Target, a toxin from Flavobacterium (possibly a single domain of it): MKYRITEAAYNDLSDIYLYTFQNWSENQASKYFESIIEEIQLFSENPEKAKPMPKVGADFFYFRALSHYVFFKKNRETIEVVRILHKMMDFSQHLE

Starting binder, an antibody Fv: VH: QVQLQESGPGLVKPSETLSLTCTVSGFISSKNFWHWVRQAPGKGLEWLGVIQSEENTKYNTPFTSRLTISVDTSKNQFSLKLSSVTAADTAVYYCARSRIYGIDHWGQGTLVTVSS VL: EIVLTQSPDFQSVTPKEKVTITCRASQSVSHFLHWYQQKPDQSPKLLIKHATTLVSGIPSRFSGSGSGTDFTLTINSLEAEDAATYYCQQSRGGPSTFGQGTKLEIK

Predicted complex (target, then binder):
């Protein structure tokens, strides 16, 4: 199964990268980004391992990648990553 | 959308300082990375450096002693100074922007010729 | 410094054919590899970011693949307007670097 990253999720990734870059290093920002992408690739192959989000919708799921949660919509042939939010955030305010 | 335009002298004498300014018609955001890239006539692209903020700059290794990149957010500008130029610094100079990856916005480029 | 080596340096191609251009990195850049198109007397234009992501507004005949050290840009059905020089760029480590370029011409 393939994956696609929406503009909103890409903006989330950009913010994560910049934050890590500013507070640690370019190398750490790159490693953190790589880890998130690797988890997205793994779950695209095994989307059944993700947790459902019935309050958001029947086709919506999430999983944890490092200090963030990755939220996606499952389509026939792809997962569509819609948001990537820090684990301490209130997800209901960010998923609409 | 973001638009970038280079400005500065097109002719610089050897041993002097090449000075260019990039004016951003949109908004200079600390969420973006602001690059300088050059291309000598008939040659490939050469990355010079990047600035995110006054505290976060990075230069290509051959230029660390000669290159300064700075930003002025009040003027929506960032700039390049390259000291002690020679004919080898003759090139088209581009200012550019990126977010995470890939330089997604480029200026039109300005030719700077180093000649007596 | 991470060196990017493109292949071929030059290719003369018939319209409608499939074209592949490779970029090999001297050490892993993961997915931090981007592809650009530059036509004569123009600024570079981003085609592919993050190794495989097609930039909005770029024709779907362009695609990118690979990760780590070996990357490919593919044009599945070459159009005359695709005559240009193509560059790969890595942003993973050290100073960013560009490949030496691949010039495509139309037969």
């Amino acid at each position: 199964m393939k994956y696609r990253i929406t503009e909103a999720a890409y903006n989330d990734l950009s913010d994560i990268y910049l934050y890590t870059f500013q507070n640690w290093s370019e190398n750490q920002a790159s490693k953190y980004f790589e880890s998130i992408i690797e988890e997205i690739q793994l779950f695209s192959e095994n989307p059944e391992k993700a947790k459902p989000m019935p309050k958001v919708g029947a086709d919506f799921f999430y999983f944890r990648a490092l200090s963030h949660y990755v939220f996606f919509k499952k389509n026939r042939e792809t997962i569509e990553v819609v948001r990537i939010l820090h684990k301490m955030m209130d997800f209901s305010q960010h998923l609409e | 959308q973001v638009q970038l335009q280079e400005s500065g002298p097109g002719l610089v004498k050897p041993s002097e300082t090449l000075s260019l300014t990039c004016t951003v018609s949109g908004f200079i955001s600390s969420k973006n990375f602001w690059h300088w890239v050059r291309q000598a006539p008939g040659k490939g692209l050469e990355w010079l450096g990047v600035i995110q903020s006054e505290e976060n700059t990075k230069y290509n290794t051959p230029f660390t002693s000669r290159l300064t990149i700075s930003v002025d957010t009040s003027k929506n500008q960032f700039s390049l100074k390259l000291s002690s130029v020679t004919a080898a610094d003759t090139a088209v100079y581009y200012c550019a922007r990126s977010r995470i990856y890939g330089i997604d916005h480029w200026g039109q480029g300005t030719l700077v010729t180093v000649s007596s | 410094e991470i060196v990017l080596t493109q292949s071929p340096d030059f290719q003369s191609v018939t319209p409608k054919e499939k074209v592949t251009i490779t970029c090999r990195a001297s050490q892993s850049v993961s997915h931090f590899l981007h592809w650009y198109q530059q036509k004569p007397d123009q600024s570079p234009k981003l085609l592919i970011k993050h190794a495989t992501t097609l930039v909005s507004g770029i024709p779907s005949r362009f695609s990118g693949s690979g990760s780590g050290t070996d990357f490919t840009l593919t044009i599945n059905s070459l159009e005359a307007e695709d005559a240009a020089t193509y560059y790969c760029q890595q942003s993973r480590g050290g100073p960013s670097t560009f490949g030496q370029g691949t010039k495509l011409e139309i037969k």

The site is mostly helical. The target presents aromatic and aliphatic side chains, including Tyr10, Tyr17, Leu18, Phe21, Phe33 and Ile37, among the acidic Glu7, Asp15, Glu26 and Glu34, while Tyr3 to Ile5 lie in a strand. Binder residues are always marked heavy or light, and unmarked residues belong to the target. Numbering is sequential along each chain and follows no antibody scheme. All structures and binding changes here come from computer predictions, and none is measured.

## Trial 1

Q: Heavy Tyr101 in CDR-H3 rests against target Phe33, and light His31 in CDR-L1 grazes Ile37. What follows from heavy Tyr101→His with light His31→Ile?

A: The pair is computed to be unfavorable, so the starting design stays. Neither new side chain can be placed reliably, which leaves the loss without a structural explanation.

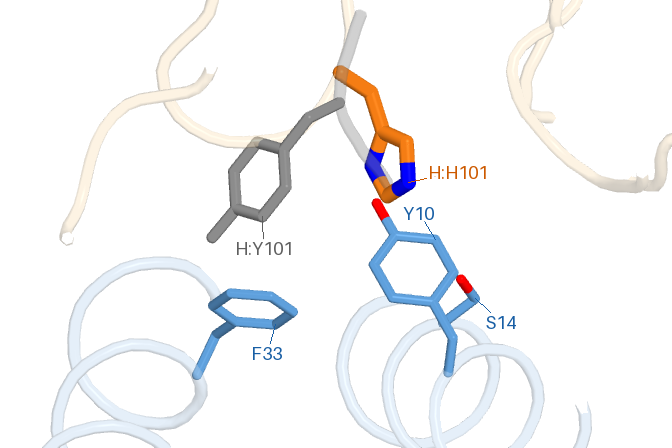
Heavy Tyr101→His near target Tyr10, Ser14 and Phe33, with the old side chain gray, the new one orange and target residues blue. Dashes in these pictures mark polar contacts in a single prediction; a bond that most other predictions lack is treated as absent in the text.

## Trial 2

Q: Light Thr53 in CDR-L2 has no lasting contact with the target. What does light Thr53→Gln do?

A: It brings a large predicted gain and is carried forward. The glutamine hydrogen-bonds to the backbone of target Tyr3 and Ile5 and lies against Tyr3. Its longer side chain probably lets the amide reach a strand that threonine cannot. Elsewhere, heavy Tyr101 gains a hydrogen bond to Tyr17, as does light His50 to Tyr10.

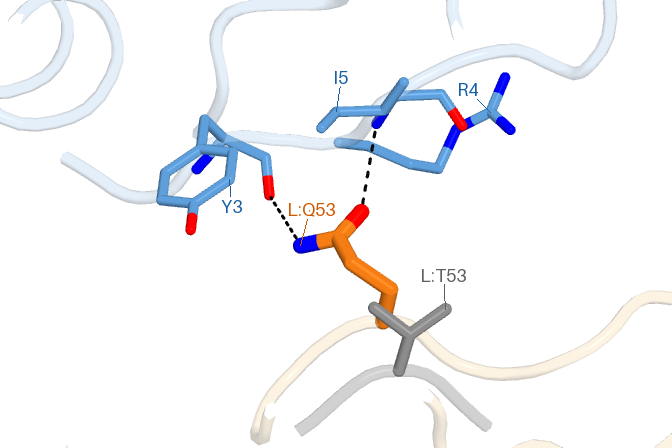
Light Thr53→Gln beside target Tyr3, Arg4 and Ile5.

## Trial 3

Q: Light His50 in CDR-L2 hydrogen-bonds to target Tyr10 and touches both it and Phe33, while light Gly93 in CDR-L3 has no stable partner. How do light His50→Pro and light Gly93→Ser fare?

A: Predicted binding is about unchanged, and neither is kept. Proline retains Phe33 and bonds to Tyr10 through its backbone, while serine stays unengaged. A new contact between light Ala51 and Ile37 may help offset lost hydrogen bonds to Tyr3 and Tyr17.

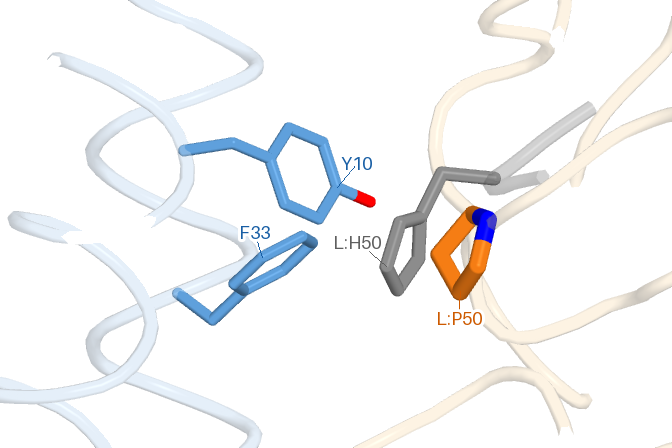
Light His50→Pro with target Tyr10 and Phe33.

## Trial 4

Q: Heavy Phe33 in CDR-H1 sits against target Tyr17 and Phe21, and light His31 against Ile37. What comes of heavy Phe33→Tyr with light His31→Tyr?

A: The result is a predicted loss, and both are dropped. Light Tyr31 still meets Ile37, but heavy Tyr33 only skims Tyr17 and Leu18. The added hydroxyl may fit this hydrophobic patch poorly, though the two mutations are not tested separately.

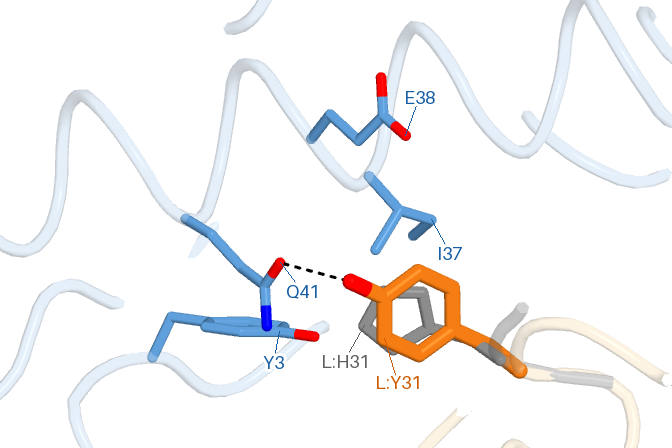
Light His31→Tyr among target Tyr3, Ile37, Glu38 and Gln41.

## Trial 5

Q: Heavy Ser98 in CDR-H3 makes no consistent target contact, and light Ser30 in CDR-L1 leans on Glu34. What about heavy Ser98→Ala with light Ser30→Gly?

A: This pair is computed to be favorable and joins the best design so far. Alanine finds no partner and glycine hardly reaches Glu34, but neighboring light His31 now hydrogen-bonds to Glu34 through both backbone and side chain. Heavy Tyr101 trades Tyr17 for Tyr10. The benefit may be indirect, with smaller residues letting the loops settle differently.

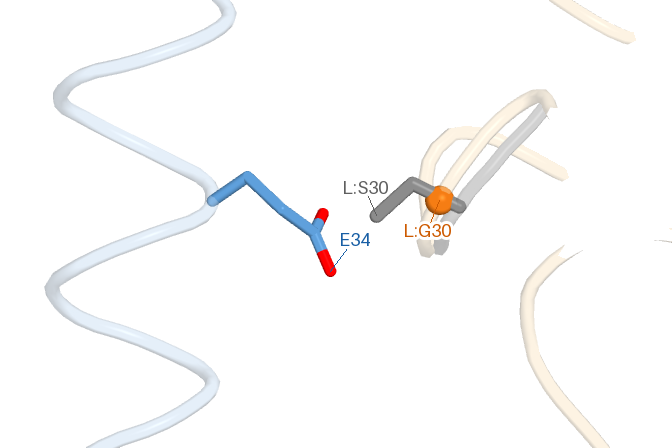
Light Ser30→Gly next to target Glu34.

## Trial 6

Q: Heavy Gln52 in CDR-H2 brushes target Leu18 and Gln22, while heavy Ile100 in CDR-H3 nestles among Leu13, Ser14, Tyr17 and Phe33. What do heavy Gln52→Asn and heavy Ile100→Phe change?

A: The prediction hardly moves, so neither is adopted. Asparagine grazes Phe21, and phenylalanine adds Tyr10 to isoleucine's partners. The ring seems to fit, but its wider contact brings no net advantage in this pairing.

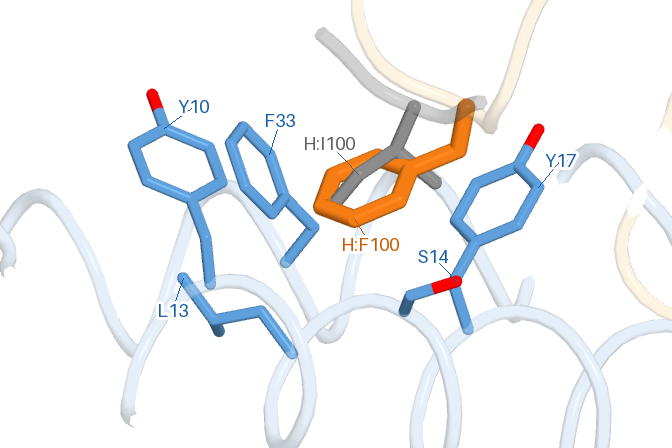
Heavy Ile100→Phe amid target Tyr10, Leu13, Ser14, Tyr17 and Phe33.

## Trial 7

Q: Heavy Gln52 has only glancing contact with target Leu18 and Gln22. How does heavy Gln52→Trp fare alone?

A: A large loss is predicted, and glutamine stays. Tryptophan reaches Phe21, but the binder shifts: light Gln53 loses its hydrogen bond to Tyr3, and both it and heavy Tyr101 part from Tyr10. The bulky ring probably makes its local contact at the expense of the overall fit.

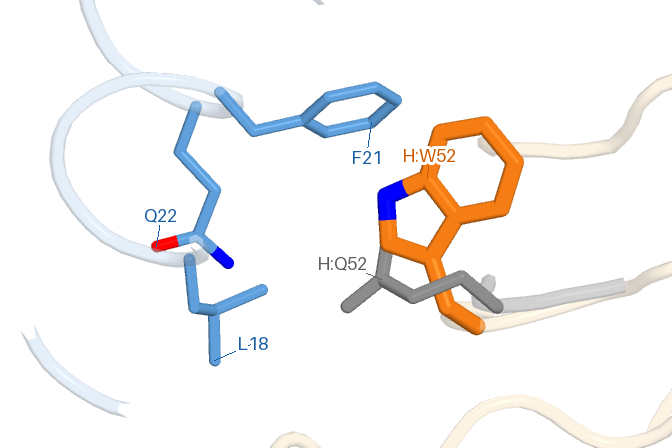
Heavy Gln52→Trp near target Leu18, Phe21 and Gln22.

## Trial 8

Q: Heavy Arg99 in CDR-H3 skims target Asn11 and Ser14, heavy Ile100 contacts Leu13, Ser14, Tyr17 and Phe33, and light His50 meets Phe33. What happens with heavy Arg99→Gly, heavy Ile100→Val and light His50→Asp?

A: Together they are computed to be unfavorable and are set aside. Aspartate keeps Phe33 and hydrogen-bonds to Tyr10, but glycine holds no contact and valine retains only Ser14 and Tyr17. Reduced hydrophobic coverage, a looser loop or a charge beside aromatic rings could each contribute.

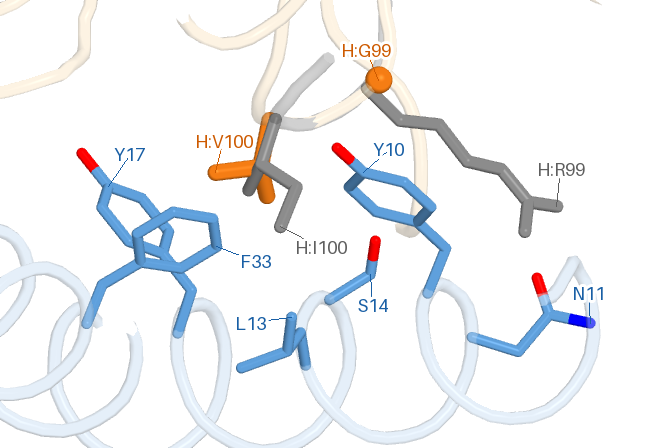
Heavy Ile100→Val and heavy Arg99→Gly with target Tyr10, Asn11, Leu13, Ser14, Tyr17 and Phe33.

## Trial 9

Q: Heavy Asn56 in CDR-H2 touches target Phe21, heavy Tyr101 touches Tyr10, and light His50 touches Phe33. What is the effect of heavy Asn56→Trp, heavy Tyr101→Leu and light His50→Ile?

A: There is a predicted gain, and all three are carried forward. Tryptophan spans Phe21 and Glu26. Leucine and isoleucine both meet Phe33, and the leucine backbone hydrogen-bonds to Tyr10. Heavy Arg99 gains a salt bridge to Glu7, while heavy Lys31 loses its bridge to Asp15. Nonpolar side chains plausibly suit these aromatic surfaces, although no single mutation can take the credit.

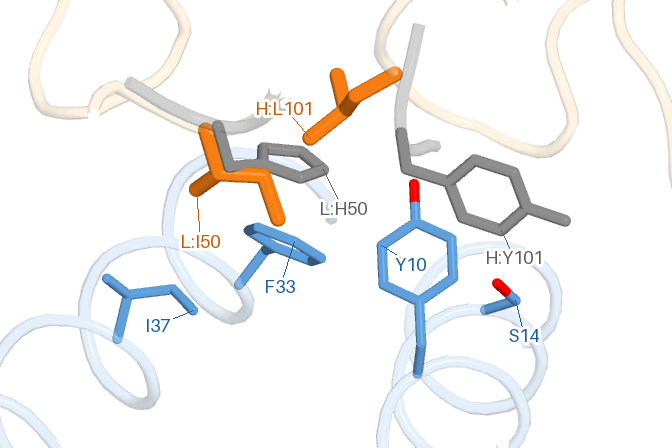
Light His50→Ile and heavy Tyr101→Leu beside target Tyr10, Ser14, Phe33 and Ile37.

## Trial 10

Q: Heavy Lys58 in CDR-H2 forms a salt bridge with target Glu26, and heavy Ile100 lies against Tyr10, Ser14, Tyr17 and Phe33. How do heavy Lys58→Tyr and heavy Ile100→Trp compare?

A: They are computed to be strongly unfavorable, and neither is kept. Tyrosine gives up the salt bridge and finds no other partner. Tryptophan adds Leu13, but heavy Phe33 loses Tyr17 and heavy Arg99 loses Tyr10. The missing charge pair and crowding by tryptophan are both plausible causes.

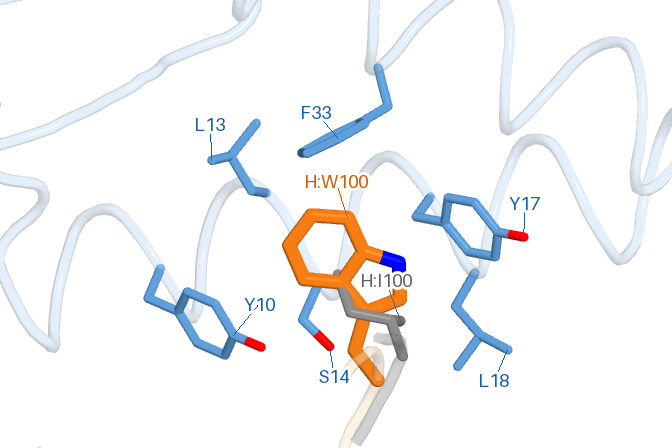
Heavy Ile100→Trp among target Tyr10, Leu13, Ser14, Tyr17, Leu18 and Phe33.

## Trial 11

Q: Light His31 now hydrogen-bonds to target Glu34 and Gln41 and rests against Glu34 and Ile37. What does light His31→Ile do on its own?

A: Computed binding stays about level, and histidine remains. Isoleucine gives up the hydrogen bonds and sits against Phe33 and Ile37. This position seems to border polar and nonpolar surfaces, so one kind of contact can replace the other.

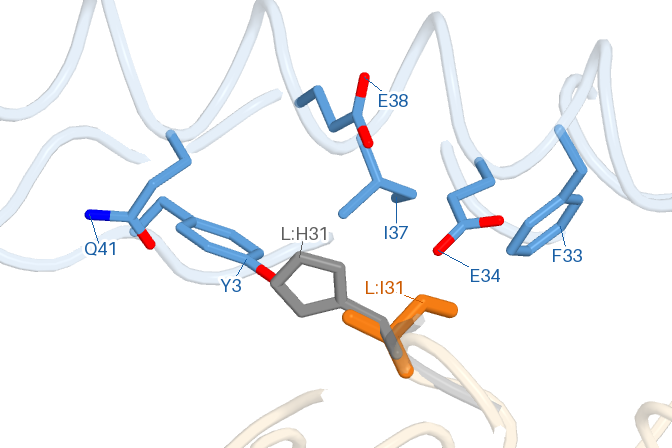
Light His31→Ile near target Phe33, Glu34, Ile37 and Gln41.

## Trial 12

Q: Heavy Ile100 contacts target Tyr10, Ser14, Tyr17 and Phe33, and light Phe32 in CDR-L1 covers Ser30 and Phe33. What follows from heavy Ile100→Leu with light Phe32→Met?

A: No clear change is predicted, so the best design so far stands. Both new residues keep the old partners, and leucine adds Leu13, though heavy Arg99 slips off Tyr10. Hydrophobic side chains of similar size appear to do much the same job.

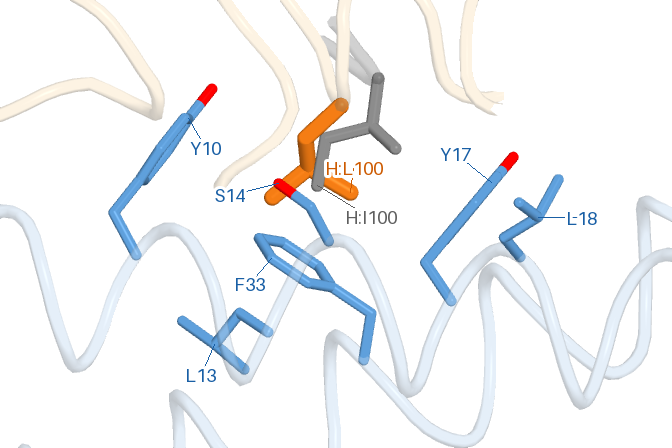
Heavy Ile100→Leu with target Tyr10, Leu13, Ser14, Tyr17, Leu18 and Phe33.

## Trial 13

Q: Heavy Lys31 in CDR-H1 lies along target Leu18, and heavy Lys58 pairs with Glu26. What about heavy Lys31→Gln with heavy Lys58→His?

A: A predicted loss results, and both lysines stay. Glutamine preserves the Leu18 contact, but histidine has no lasting hold on the target. Losing the Glu26 salt bridge is a likely cause, and less positive charge near Asp15 may also matter.

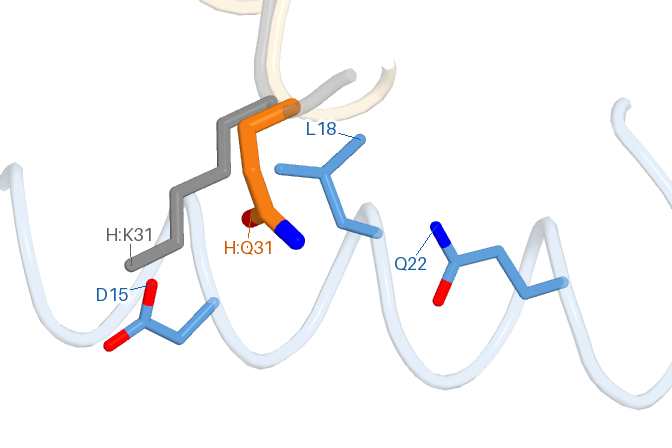
Heavy Lys31→Gln beside target Asp15, Leu18 and Gln22.

## Trial 14

Q: Heavy Lys31 touches target Leu18, and light Ile50 touches Phe33. What comes of heavy Lys31→Val with light Ile50→Met?

A: The pair gives a large predicted loss and is dropped. Both keep their partners, with valine adding Ser14 and methionine Ile37. However, light His31 no longer fits closely against Glu34, nor light Gln53 against Ile5. Those changes and the removed charge may contribute, but the contacts do not fully explain the size of the loss.

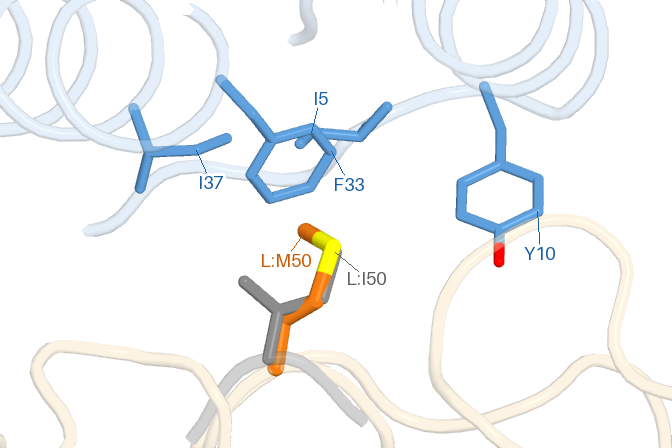
Light Ile50→Met among target Ile5, Tyr10, Phe33 and Ile37.

## Trial 15

Q: Heavy Leu101 meets target Phe33 and bonds to Tyr10 through its own backbone. How does heavy Leu101→Phe fare?

A: It is computed to be roughly neutral, so leucine stays. Phenylalanine preserves those interactions and adds Tyr17, while light His31 loses its hydrogen bond to Gln41. Either hydrophobic side chain seems adequate here.

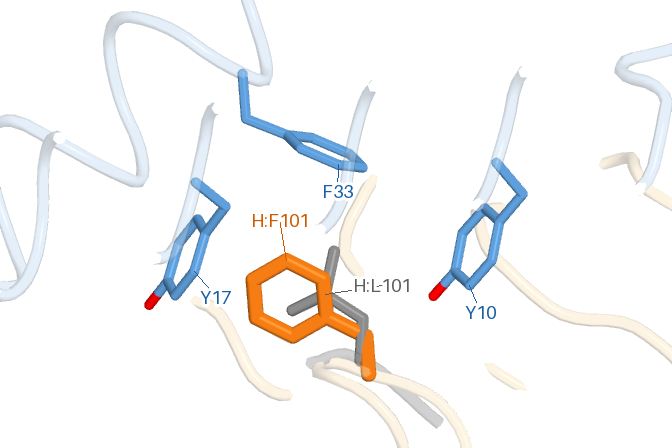
Heavy Leu101→Phe near target Tyr10, Tyr17 and Phe33.

## Trial 16

Q: Light Phe32 covers target Ser30 and Phe33, and light Gln53 lies against Tyr3 and Ile5, bonding to their backbone. What do light Phe32→Leu and light Gln53→Thr do?

A: The predicted loss is large, and neither is kept. Leucine holds only Phe33, and threonine just grazes Ile5. Given trial 2, the lost hydrogen bonds to the strand probably explain much of this, though leucine may share the cost.

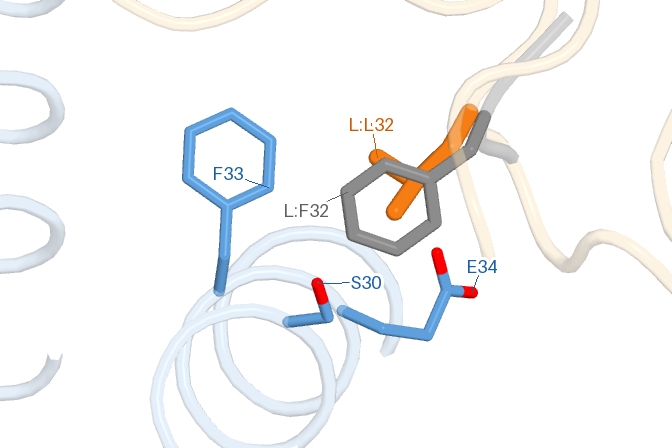
Light Phe32→Leu with target Ser30, Phe33 and Glu34.

## The final design

The best design overall comes from trial 9: VH: QVQLQESGPGLVKPSETLSLTCTVSGFISSKNFWHWVRQAPGKGLEWLGVIQSEEWTKYNTPFTSRLTISVDTSKNQFSLKLSSVTAADTAVYYCARARILGIDHWGQGTLVTVSS VL: EIVLTQSPDFQSVTPKEKVTITCRASQSVGHFLHWYQQKPDQSPKLLIKIATQLVSGIPSRFSGSGSGTDFTLTINSLEAEDAATYYCQQSRGGPSTFGQGTKLEIK

It carries heavy Asn56→Trp, Ser98→Ala and Tyr101→Leu, together with light Ser30→Gly, His50→Ile and Thr53→Gln. Its predicted gain over the start is large, and its interface is modelled with confidence.

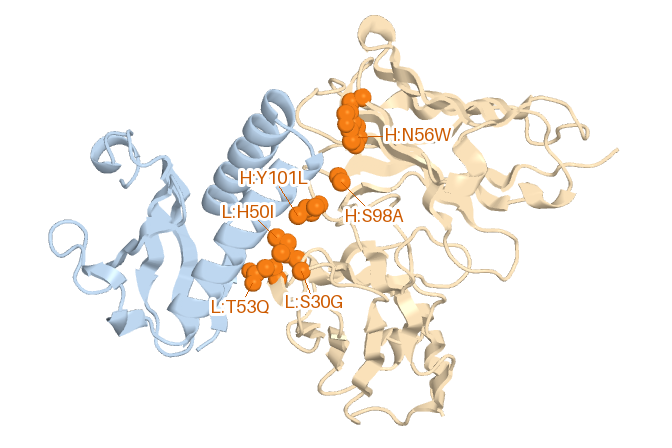
The whole final complex, with the target pale blue, the binder pale orange and side chains that differ from the start as orange spheres.

## What the target wants

The predictions most clearly favor glutamine at light 53, where it can hydrogen-bond to the target strand. They also favor hydrophobic side chains around target Phe33, supplied by heavy Ile100, heavy Leu101, light Phe32 and light Ile50. Designs with leucine or phenylalanine at heavy 100, phenylalanine at heavy 101 or methionine at light 32 fare about as well as their parents. The rings of heavy Phe33 and heavy Trp56 cover the patch around target Phe21.

Around this core, the favored design pairs heavy Lys58 with target Glu26 and heavy Arg99 with Glu7. It has small residues at heavy 98 and light 30, tested only together, while light 31 accepts histidine or isoleucine.

The predictions argue against tryptophan at heavy 52 and threonine at light 53. With less certainty, because these mutations come in groups, they also discourage replacing heavy Lys31 or heavy Lys58, adding a hydroxyl to heavy Phe33, shrinking heavy 99 and 100 together, and placing tryptophan at heavy 100, histidine at heavy 101 or methionine at light 50.